Mutational analysis of a minibinder against a Chloroflexota DUF1801 protein

A loop tyrosine stood out at the binding site of the target, a DUF1801 domain-containing protein from Chloroflexota. The site also included hydrophobic strand residues and several lysines and arginines. All structures and effects on binding were computed with a model, and none was measured.

Target sequence: MNESPAETDPLEAFLAGYSPDVRALALKARALVLDVMPGLLEQVDVPGKLLGYGWTATYKDTICVIMPLKAGVNLGFARGVDLPDPERLLTGTGKRARHVRLGTPADVERPALRVLLEAAAAAR

Starting minibinder, 89 residues: MIEFDLNPLIRVRVRDGDLYISHRDEDSDEFTELVEAERIGPGEYRVEMAGNPDTQTVTVTSDDPRDVVREILDEVIENDPRLDKGVDD

Backbone model:
Amino acid sequence: MNESPAETDPLEAFLAGYSPDVRALALKARALVLDVMPGLLEQVDVPGKLLGYGWTATYKDTICVIMPLKAGVNLGFARGVDLPDPERLLTGTGKRARHVRLGTPADVERPALRVLLEAAAAAR
Amino acid sequence: MIEFDLNPLIRVRVRDGDLYISHRDEDSDEFTELVEAERIGPGEYRVEMAGNPDTQTVTVTSDDPRDVVREILDEVIENDPRLDKGVDD
Repeated sequence: MNESPAETDPLEAFLAGYSPDVRALALKARALVLDVMPGLLEQVDVPGKLLGYGWTATYKDTICVIMPLKAGVNLGFARGVDLPDPERLLTGTGKRARHVRLGTPADVERPALRVLLEAAAAAR
Repeated sequence: MIEFDLNPLIRVRVRDGDLYISHRDEDSDEFTELVEAERIGPGEYRVEMAGNPDTQTVTVTSDDPRDVVREILDEVIENDPRLDKGVDD
């Protein structure tokens, strides 16, 4: 008996609409986020086209988001303006939100990205 | 109905005093809705946010539609940072 667990997983369903390269990149970024901050709650936000991460289910408590795109992934930081960013990885024009554009697996592996995530974890 | 761009990322449509605020999807260049703000009185809006079942009431101080939208977005992103999509000004 073969069942497809992927068809019942909201995360896999959400990512199924993106290319294999974008799906893999999003999952790699997700693995980094959850490695730095184990126990973060993950919310699949289909209308917003993102994965939201925070210590509670309240949207006000969002720490970061993963936004898959057609050609890459944005890793967003809800209070990015407050993060030390000596390597200038953060971009964006939000009031507080900033993001890092990830185009390749190597972009996820940059030590400075992990440092940003660690700073986001400590800033609360 | 009036339509204007607050900036390259935010488009606003106004209908009967109500505001429909959309964000430009960076990759596809299509606009997706972020906020619907129903005018419920002078300077007062009931706001629905995309992907958020909660609503909130926002009181604004300006008559200029651009400043009204900025005031609404400034208020809603305090409670839902996922909506903070390039409204910096």

In the starting complex, binder Asn52, Asp80 and Arg82 lay against that tyrosine, Tyr59. Binder Glu26, Glu78 and Arg82 formed salt bridges with target Arg101, Arg96 and Asp45, respectively. Each round mutated the best design so far, termed the incumbent.

Round 1. The mutation evaluated was Tyr20→Phe, and the resulting design was predicted to bind more tightly than the incumbent. Neither ring, on the binder's third strand, made lasting contact with the target. Elsewhere, binder Asp25 came against target Leu69, while binder Glu30 formed a salt bridge with target Lys49 and binder Thr32 leaned on the same lysine. Any benefit of removing the hydroxyl was presumably indirect. Phe20 was carried forward.

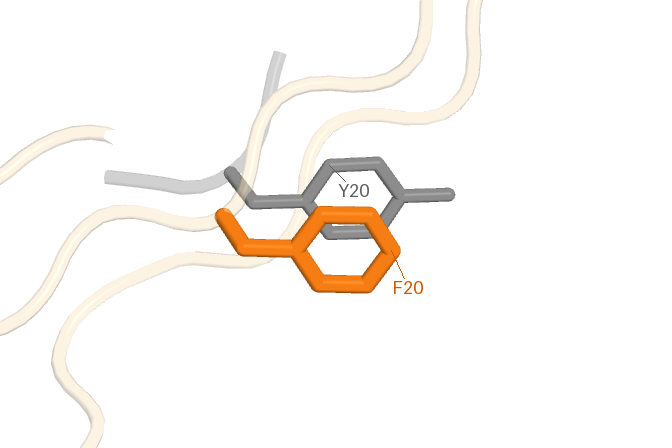
Tyr20→Phe, with the old side chain in gray and the new in orange; target residues, blue in other close-ups, are too distant to appear. In every panel, a dashed line is a polar contact in that particular model; only those that persist from model to model count as bonds in the text.

Round 2. The Asn79→Asp variant was compared with the incumbent, and its predicted binding was far worse. Asn79, in the binder's first helix, had shared a backbone-to-backbone hydrogen bond with target Lys60. The variant could not be placed reliably on the target, so why the added negative charge was so costly remained unclear. Asn79 was retained.

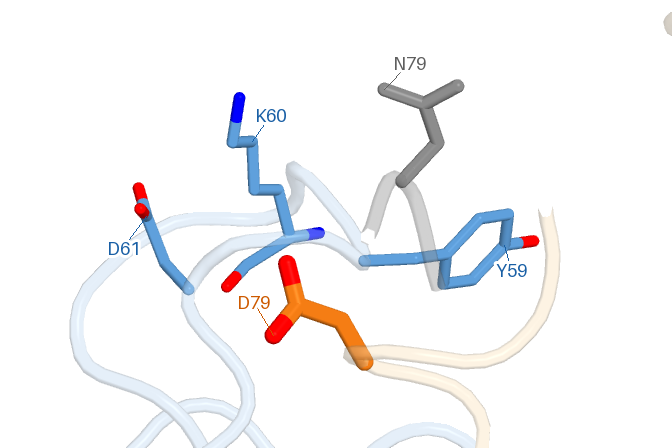
Asn79→Asp, with the variant superposed on the earlier pose beside target Tyr59, Lys60 and Asp61.

Round 3. Modeled next was Pro53→Val, which appeared to impair predicted binding severely. This binder loop proline had rested against target Tyr59, whereas valine found no stable partner, and the salt bridge from binder Glu30 to target Lys49 disappeared. Proline both restrains a loop and stacks well on aromatic rings, and valine probably replaced neither function. The mutation was discarded.

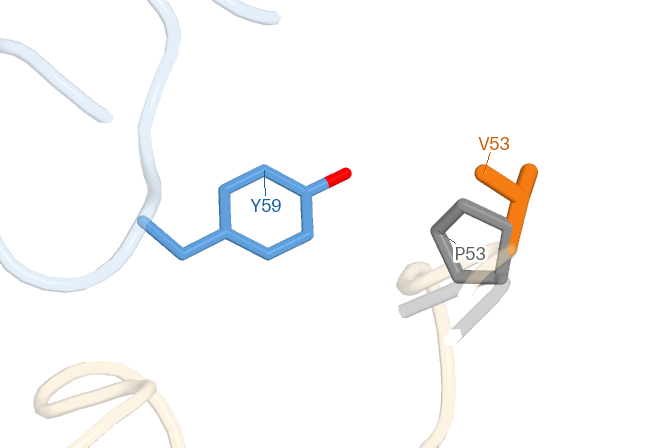
Pro53→Val beside target Tyr59.

Round 4. With Lys85→Phe, the binder was expected to hold the target more avidly. Lys85, in the binder's second helix, had only grazed target Gly48, Leu50 and Met67. Phenylalanine settled against target Val65, Met67, Gly76, Phe77, Ala78 and Ala97, a largely nonpolar patch that plausibly suited a ring better than a charged amine. The pose also shifted: binder Asp27 left target Arg101 for Leu69 and Lys70, and binder Glu30 and Thr32 released target Lys49. This variant became the incumbent.

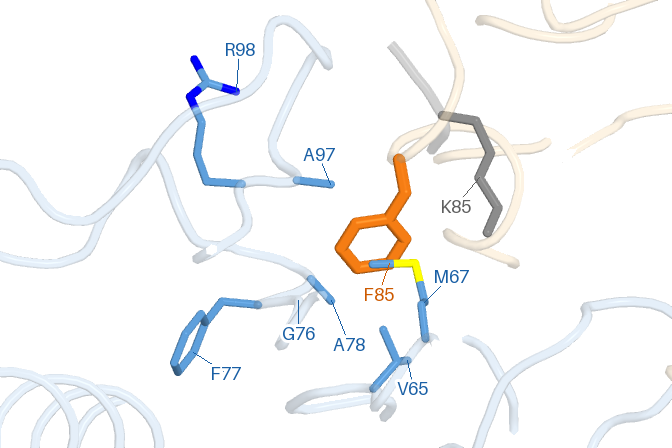
Lys85→Phe among target Val65, Met67, Gly76, Phe77, Ala78, Ala97 and Arg98.

Round 5. Asn79→Asp was evaluated again, now alongside Phe85, and the result was a looser predicted binder than the incumbent. This time a pose was obtained, and aspartate preserved the backbone hydrogen bond with target Lys60. The contacts thus did not explain the loss, although both attempts suggested that a negative charge was unwelcome at this position. Asn79 again stayed.

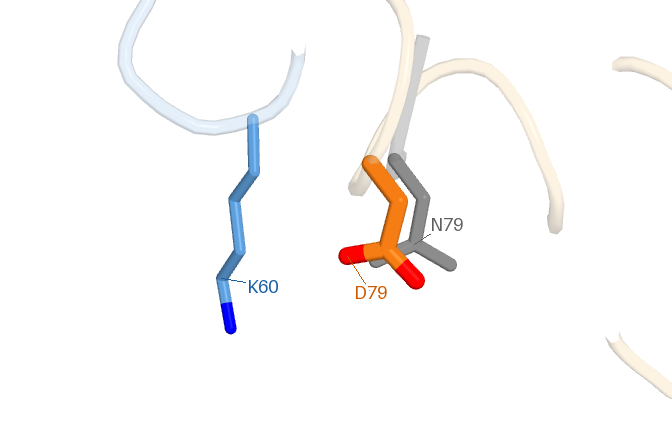
Asn79→Asp beside target Lys60.

Round 6. The Asn52→Asp variant was assessed against the incumbent, and its computed binding was judged far worse. The binder's loop asparagine had lain against target Tyr59, and no dependable arrangement of the complex emerged with aspartate. A carboxylate is harder to strip of water than an amide and may have been poorly tolerated beside the ring, but this remained conjecture. The incumbent stood.

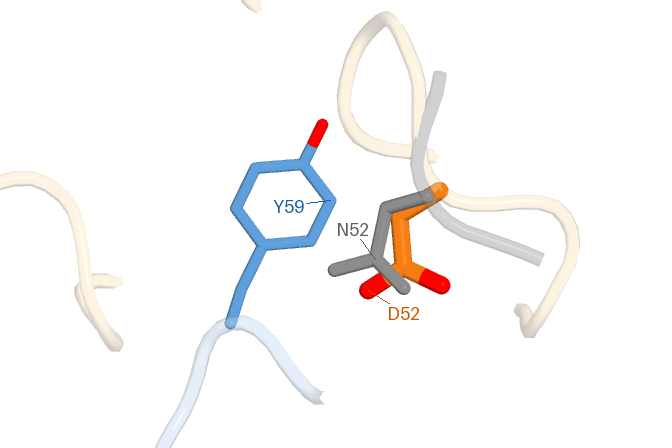
Asn52→Asp, with the variant overlaid on the earlier pose near target Tyr59.

Round 7. The change modeled here was Asp27→Met, and it appeared to weaken predicted binding. From a binder loop, Asp27 had contacted target Leu69 and Lys70 and hydrogen-bonded with the latter. Methionine touched target Tyr18 and Lys70 without those bonds, while binder Asp25 lost target Leu69 and binder Glu26 lost its salt bridge to target Arg101. The long side chain may have disturbed the loop, though no single lost contact could be blamed. Asp27 was kept.

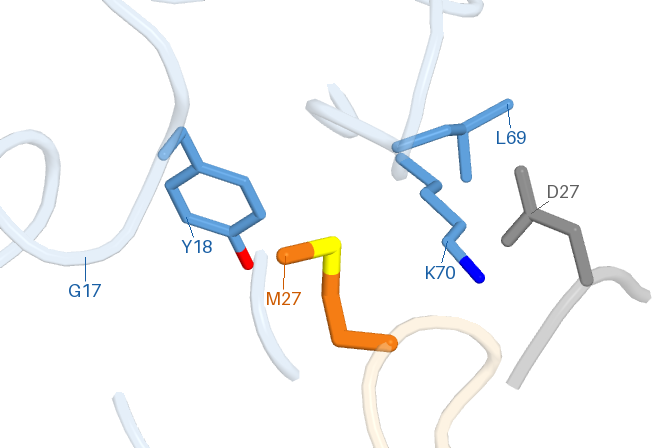
Asp27→Met, with the old binder superposed on the new pose near target Gly17, Tyr18, Leu69 and Lys70.

Round 8. With Asp25→Gln, the design was predicted to bind the target more avidly. Glutamine preserved this binder loop position's contact with target Leu69 and added a hydrogen bond to the backbone of target Lys49, whose salt bridge with binder Glu30 returned. Unlike a carboxylate, the longer amide can donate a hydrogen bond, which may have accounted for the gain. Gln25 was carried forward.

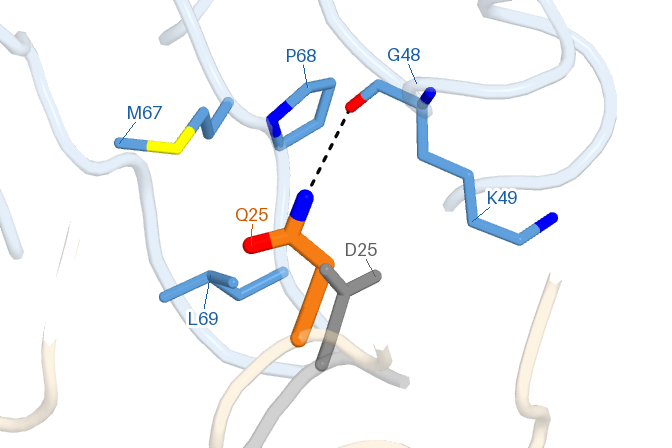
Asp25→Gln with target Gly48, Lys49, Met67, Pro68 and Leu69.

Round 9. Under evaluation was Asp80→Tyr, which gave a looser predicted binder than the incumbent. Both side chains at this binder loop position lay against target Tyr59. New hydrogen bonds arose elsewhere, including one from binder Arg82 to target Gln43, but binder Glu26, Pro81 and Asp88 parted from target Leu69, Thr62 and Thr91, respectively. This mixed exchange offered no clear explanation, and the mutation was dropped.

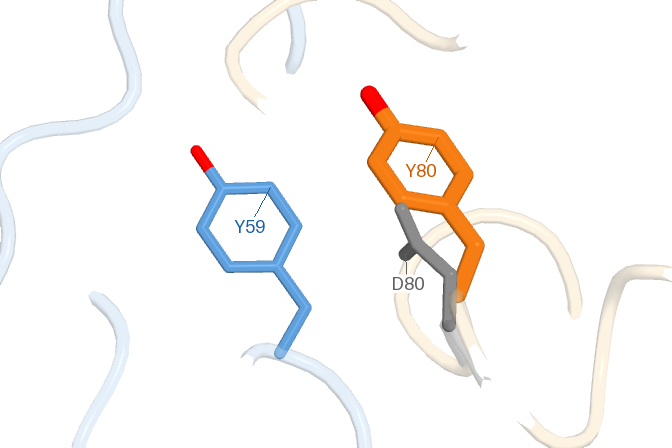
Asp80→Tyr beside target Tyr59.

Round 10. The Gly86→Phe variant was set against the incumbent, and its modeled binding was judged better. Glycine, in the binder's second helix, had only brushed target Thr93, Gly94 and His99, and phenylalanine made similarly marginal contact with target Met67. The binder's tail changed more: Val87, Asp88 and Asp89 all gained hydrogen bonds to target Thr93, as Asp88 gave up those to target Thr91 and His99. The benefit may therefore have come from repositioning the tail more than from burying the ring. Phe86 joined the incumbent.

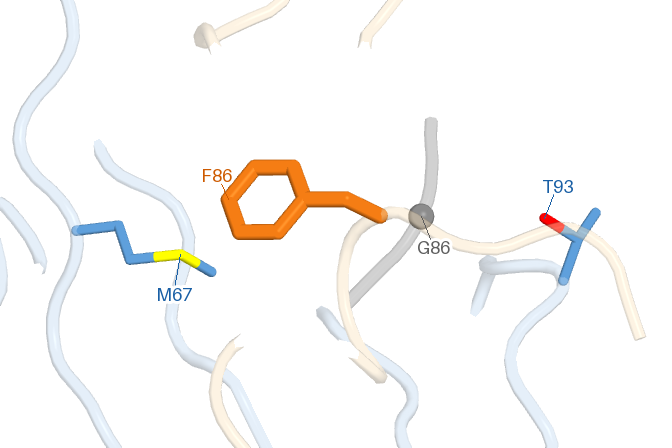
Gly86→Phe with target Met67 and Thr93.

Round 11. Modeled in this case was Asp84→Glu, which appeared to impair predicted binding greatly. Asp84, in the binder's second helix, had nestled against target Gly94, Lys95 and Ala97 and hydrogen-bonded to the backbone of Lys95, Arg96 and Ala97. Glutamate did the same. Although some contacts appeared elsewhere, binder Asp27 and Leu34 lost target Leu69 and Pro47, and binder Asp74 lost its salt bridge to target Lys95. Fitting an extra methylene into the same site may have displaced the rest of the binder. Asp84 was retained.

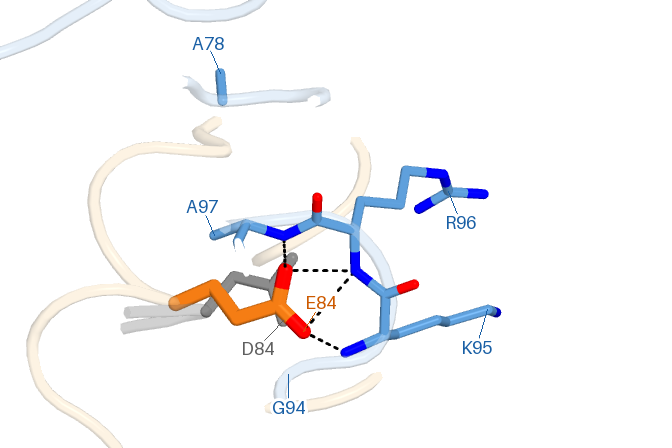
Asp84→Glu with target Ala78, Gly94, Lys95, Arg96 and Ala97.

Round 12. With Gly51→Trp, the binder was expected to engage the target far less avidly. The binder's loop glycine had scarcely reached target Tyr59, whereas tryptophan pressed against target Asp45 and Tyr59 and hydrogen-bonded to the tyrosine through its backbone. However, binder Leu34, Ile77 and Pro81 came away from target Pro47, Lys95 and Thr62, respectively. The bulky indole probably won local contacts at the expense of the wider fit. Gly51 stayed.

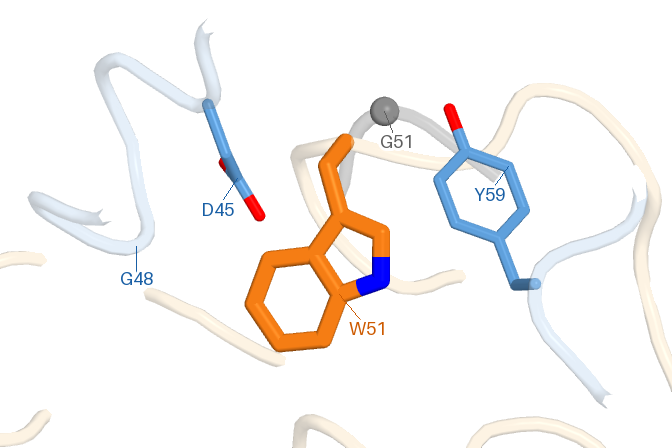
Gly51→Trp with target Asp45, Gly48 and Tyr59.

Round 13. The mutation examined was Asp27→Val, and the design was predicted to bind about as tightly as the incumbent. Aspartate had touched target Leu69 and Lys70 and hydrogen-bonded to the backbone of Lys70 and Ala71, while valine had no persistent target contact. Binder Glu26 lost target Arg101, as it had with methionine, but binder Gln25 gained hydrogen bonds to the backbone of target Gly48 and Lys49, which perhaps compensated. The incumbent was unchanged.

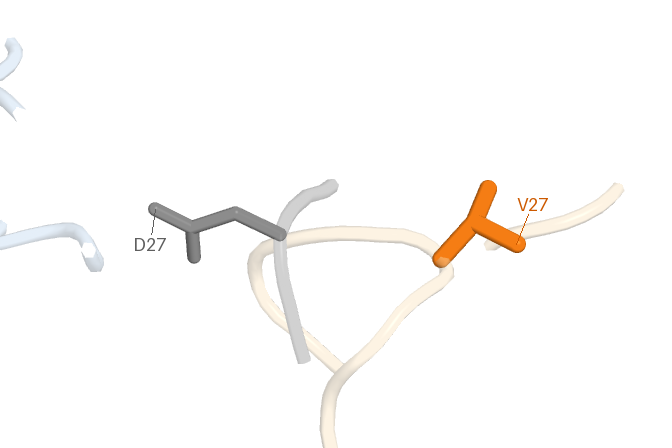
Asp27→Val, with the old binder overlaid on the new pose and no target residue near enough to be drawn.

Round 14. The Phe85→Lys variant was compared with the incumbent, and its computed binding was judged far worse. The ring had covered target Val65, Met67, Gly76, Phe77 and Ala97, whereas the restored lysine merely skimmed target Thr93 and Gly94. Binder Asp74, Pro81 and Arg82 also lost contacts. This reversal of round 4 supported the inference that the patch favored a hydrophobic occupant. Phe85 was kept.

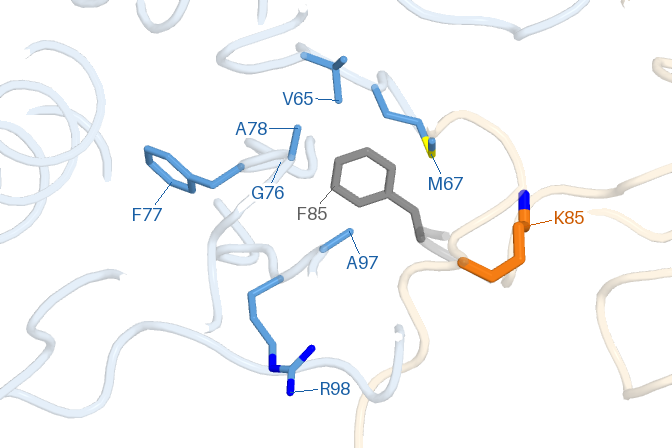
Phe85→Lys with target Val65, Met67, Gly76, Phe77, Ala78, Ala97 and Arg98.

Round 15. What was modeled here was Glu78→Lys, and it appeared to leave predicted binding essentially unaffected. Glu78, in the binder's first helix, had formed salt bridges with target Lys95 and Arg96, while lysine only grazed target Lys60. A new salt bridge between binder Asp89 and target Lys95 may have offset the loss, or the original ion pairs may have contributed little. Glu78 remained in place.

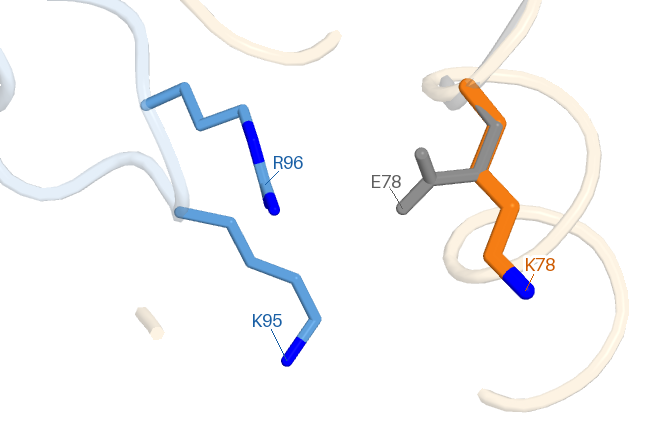
Glu78→Lys with target Lys95 and Arg96.

Round 16. With Asp84→Thr, the design was predicted to bind much less avidly. Threonine lost aspartate's hydrogen bonds to the backbone of target Lys95, Arg96 and Ala97 and kept only faint contact with the last two. Binder Asp74, Ile77 and Glu78 also lost their interactions with target Lys95. Together with round 11, this suggested that the target loop called for both a carboxylate, well suited to backbone NH groups, and the particular reach of aspartate. The mutation was not adopted.

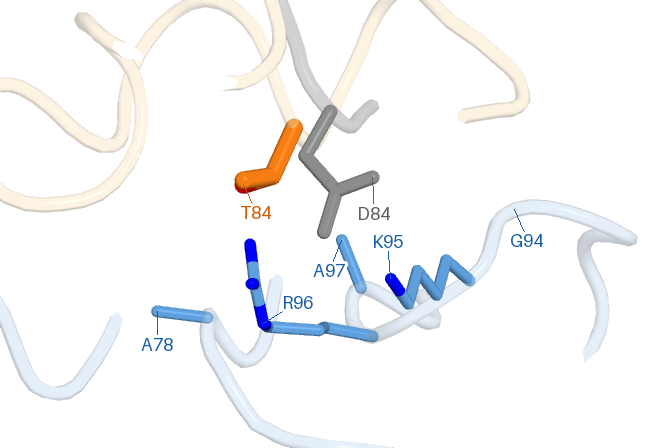
Asp84→Thr with target Ala78, Gly94, Lys95, Arg96 and Ala97.

The best design overall was that of round 10, which carried Tyr20→Phe, Asp25→Gln, Lys85→Phe and Gly86→Phe. Its predicted binding was far better than that of the starting design, and its interface was modeled with confidence.

Final sequence: MIEFDLNPLIRVRVRDGDLFISHRQEDSDEFTELVEAERIGPGEYRVEMAGNPDTQTVTVTSDDPRDVVREILDEVIENDPRLDFFVDD

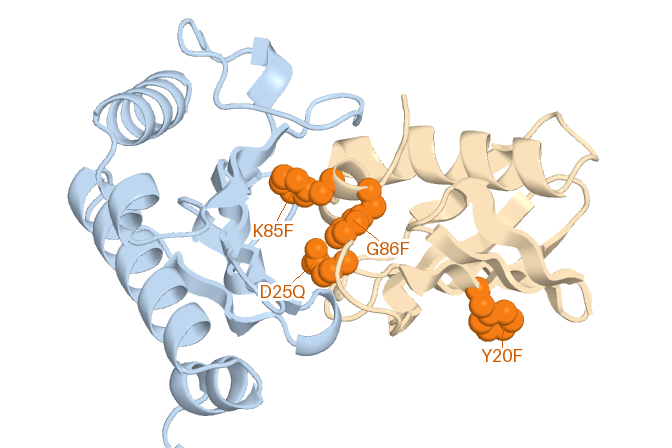
The whole final complex, with the target in pale blue, the binder in pale orange and the side chains that differ from the start as orange spheres.

For this target, the predictions favored an interface centered on the binder's second helix. There, aspartate at position 84 engaged the backbone of target Lys95 to Ala97, and phenylalanine at 85 covered the nonpolar patch around target Val65, Met67 and Phe77. Binder Pro81 and Arg82, the latter paired with target Asp45, added contacts but were never varied. Around target Tyr59 and Lys60, the binder's original Gly51, Asn52, Pro53, Asn79 and Asp80 were preferred to each replacement tried. The predictions also favored glutamine at binder position 25, beside target Leu69, and phenylalanine at 20 and 86, both apparently acting indirectly. Binder positions 27 and 78 tolerated valine and lysine, respectively, without gain. The binder changes to avoid, by these predictions, were a longer acid or threonine at 84, lysine at 85, bulky aromatics at 51 or 80, valine at 53, methionine at 27 and, despite the many basic residues of the site, added negative charge at 52 or 79.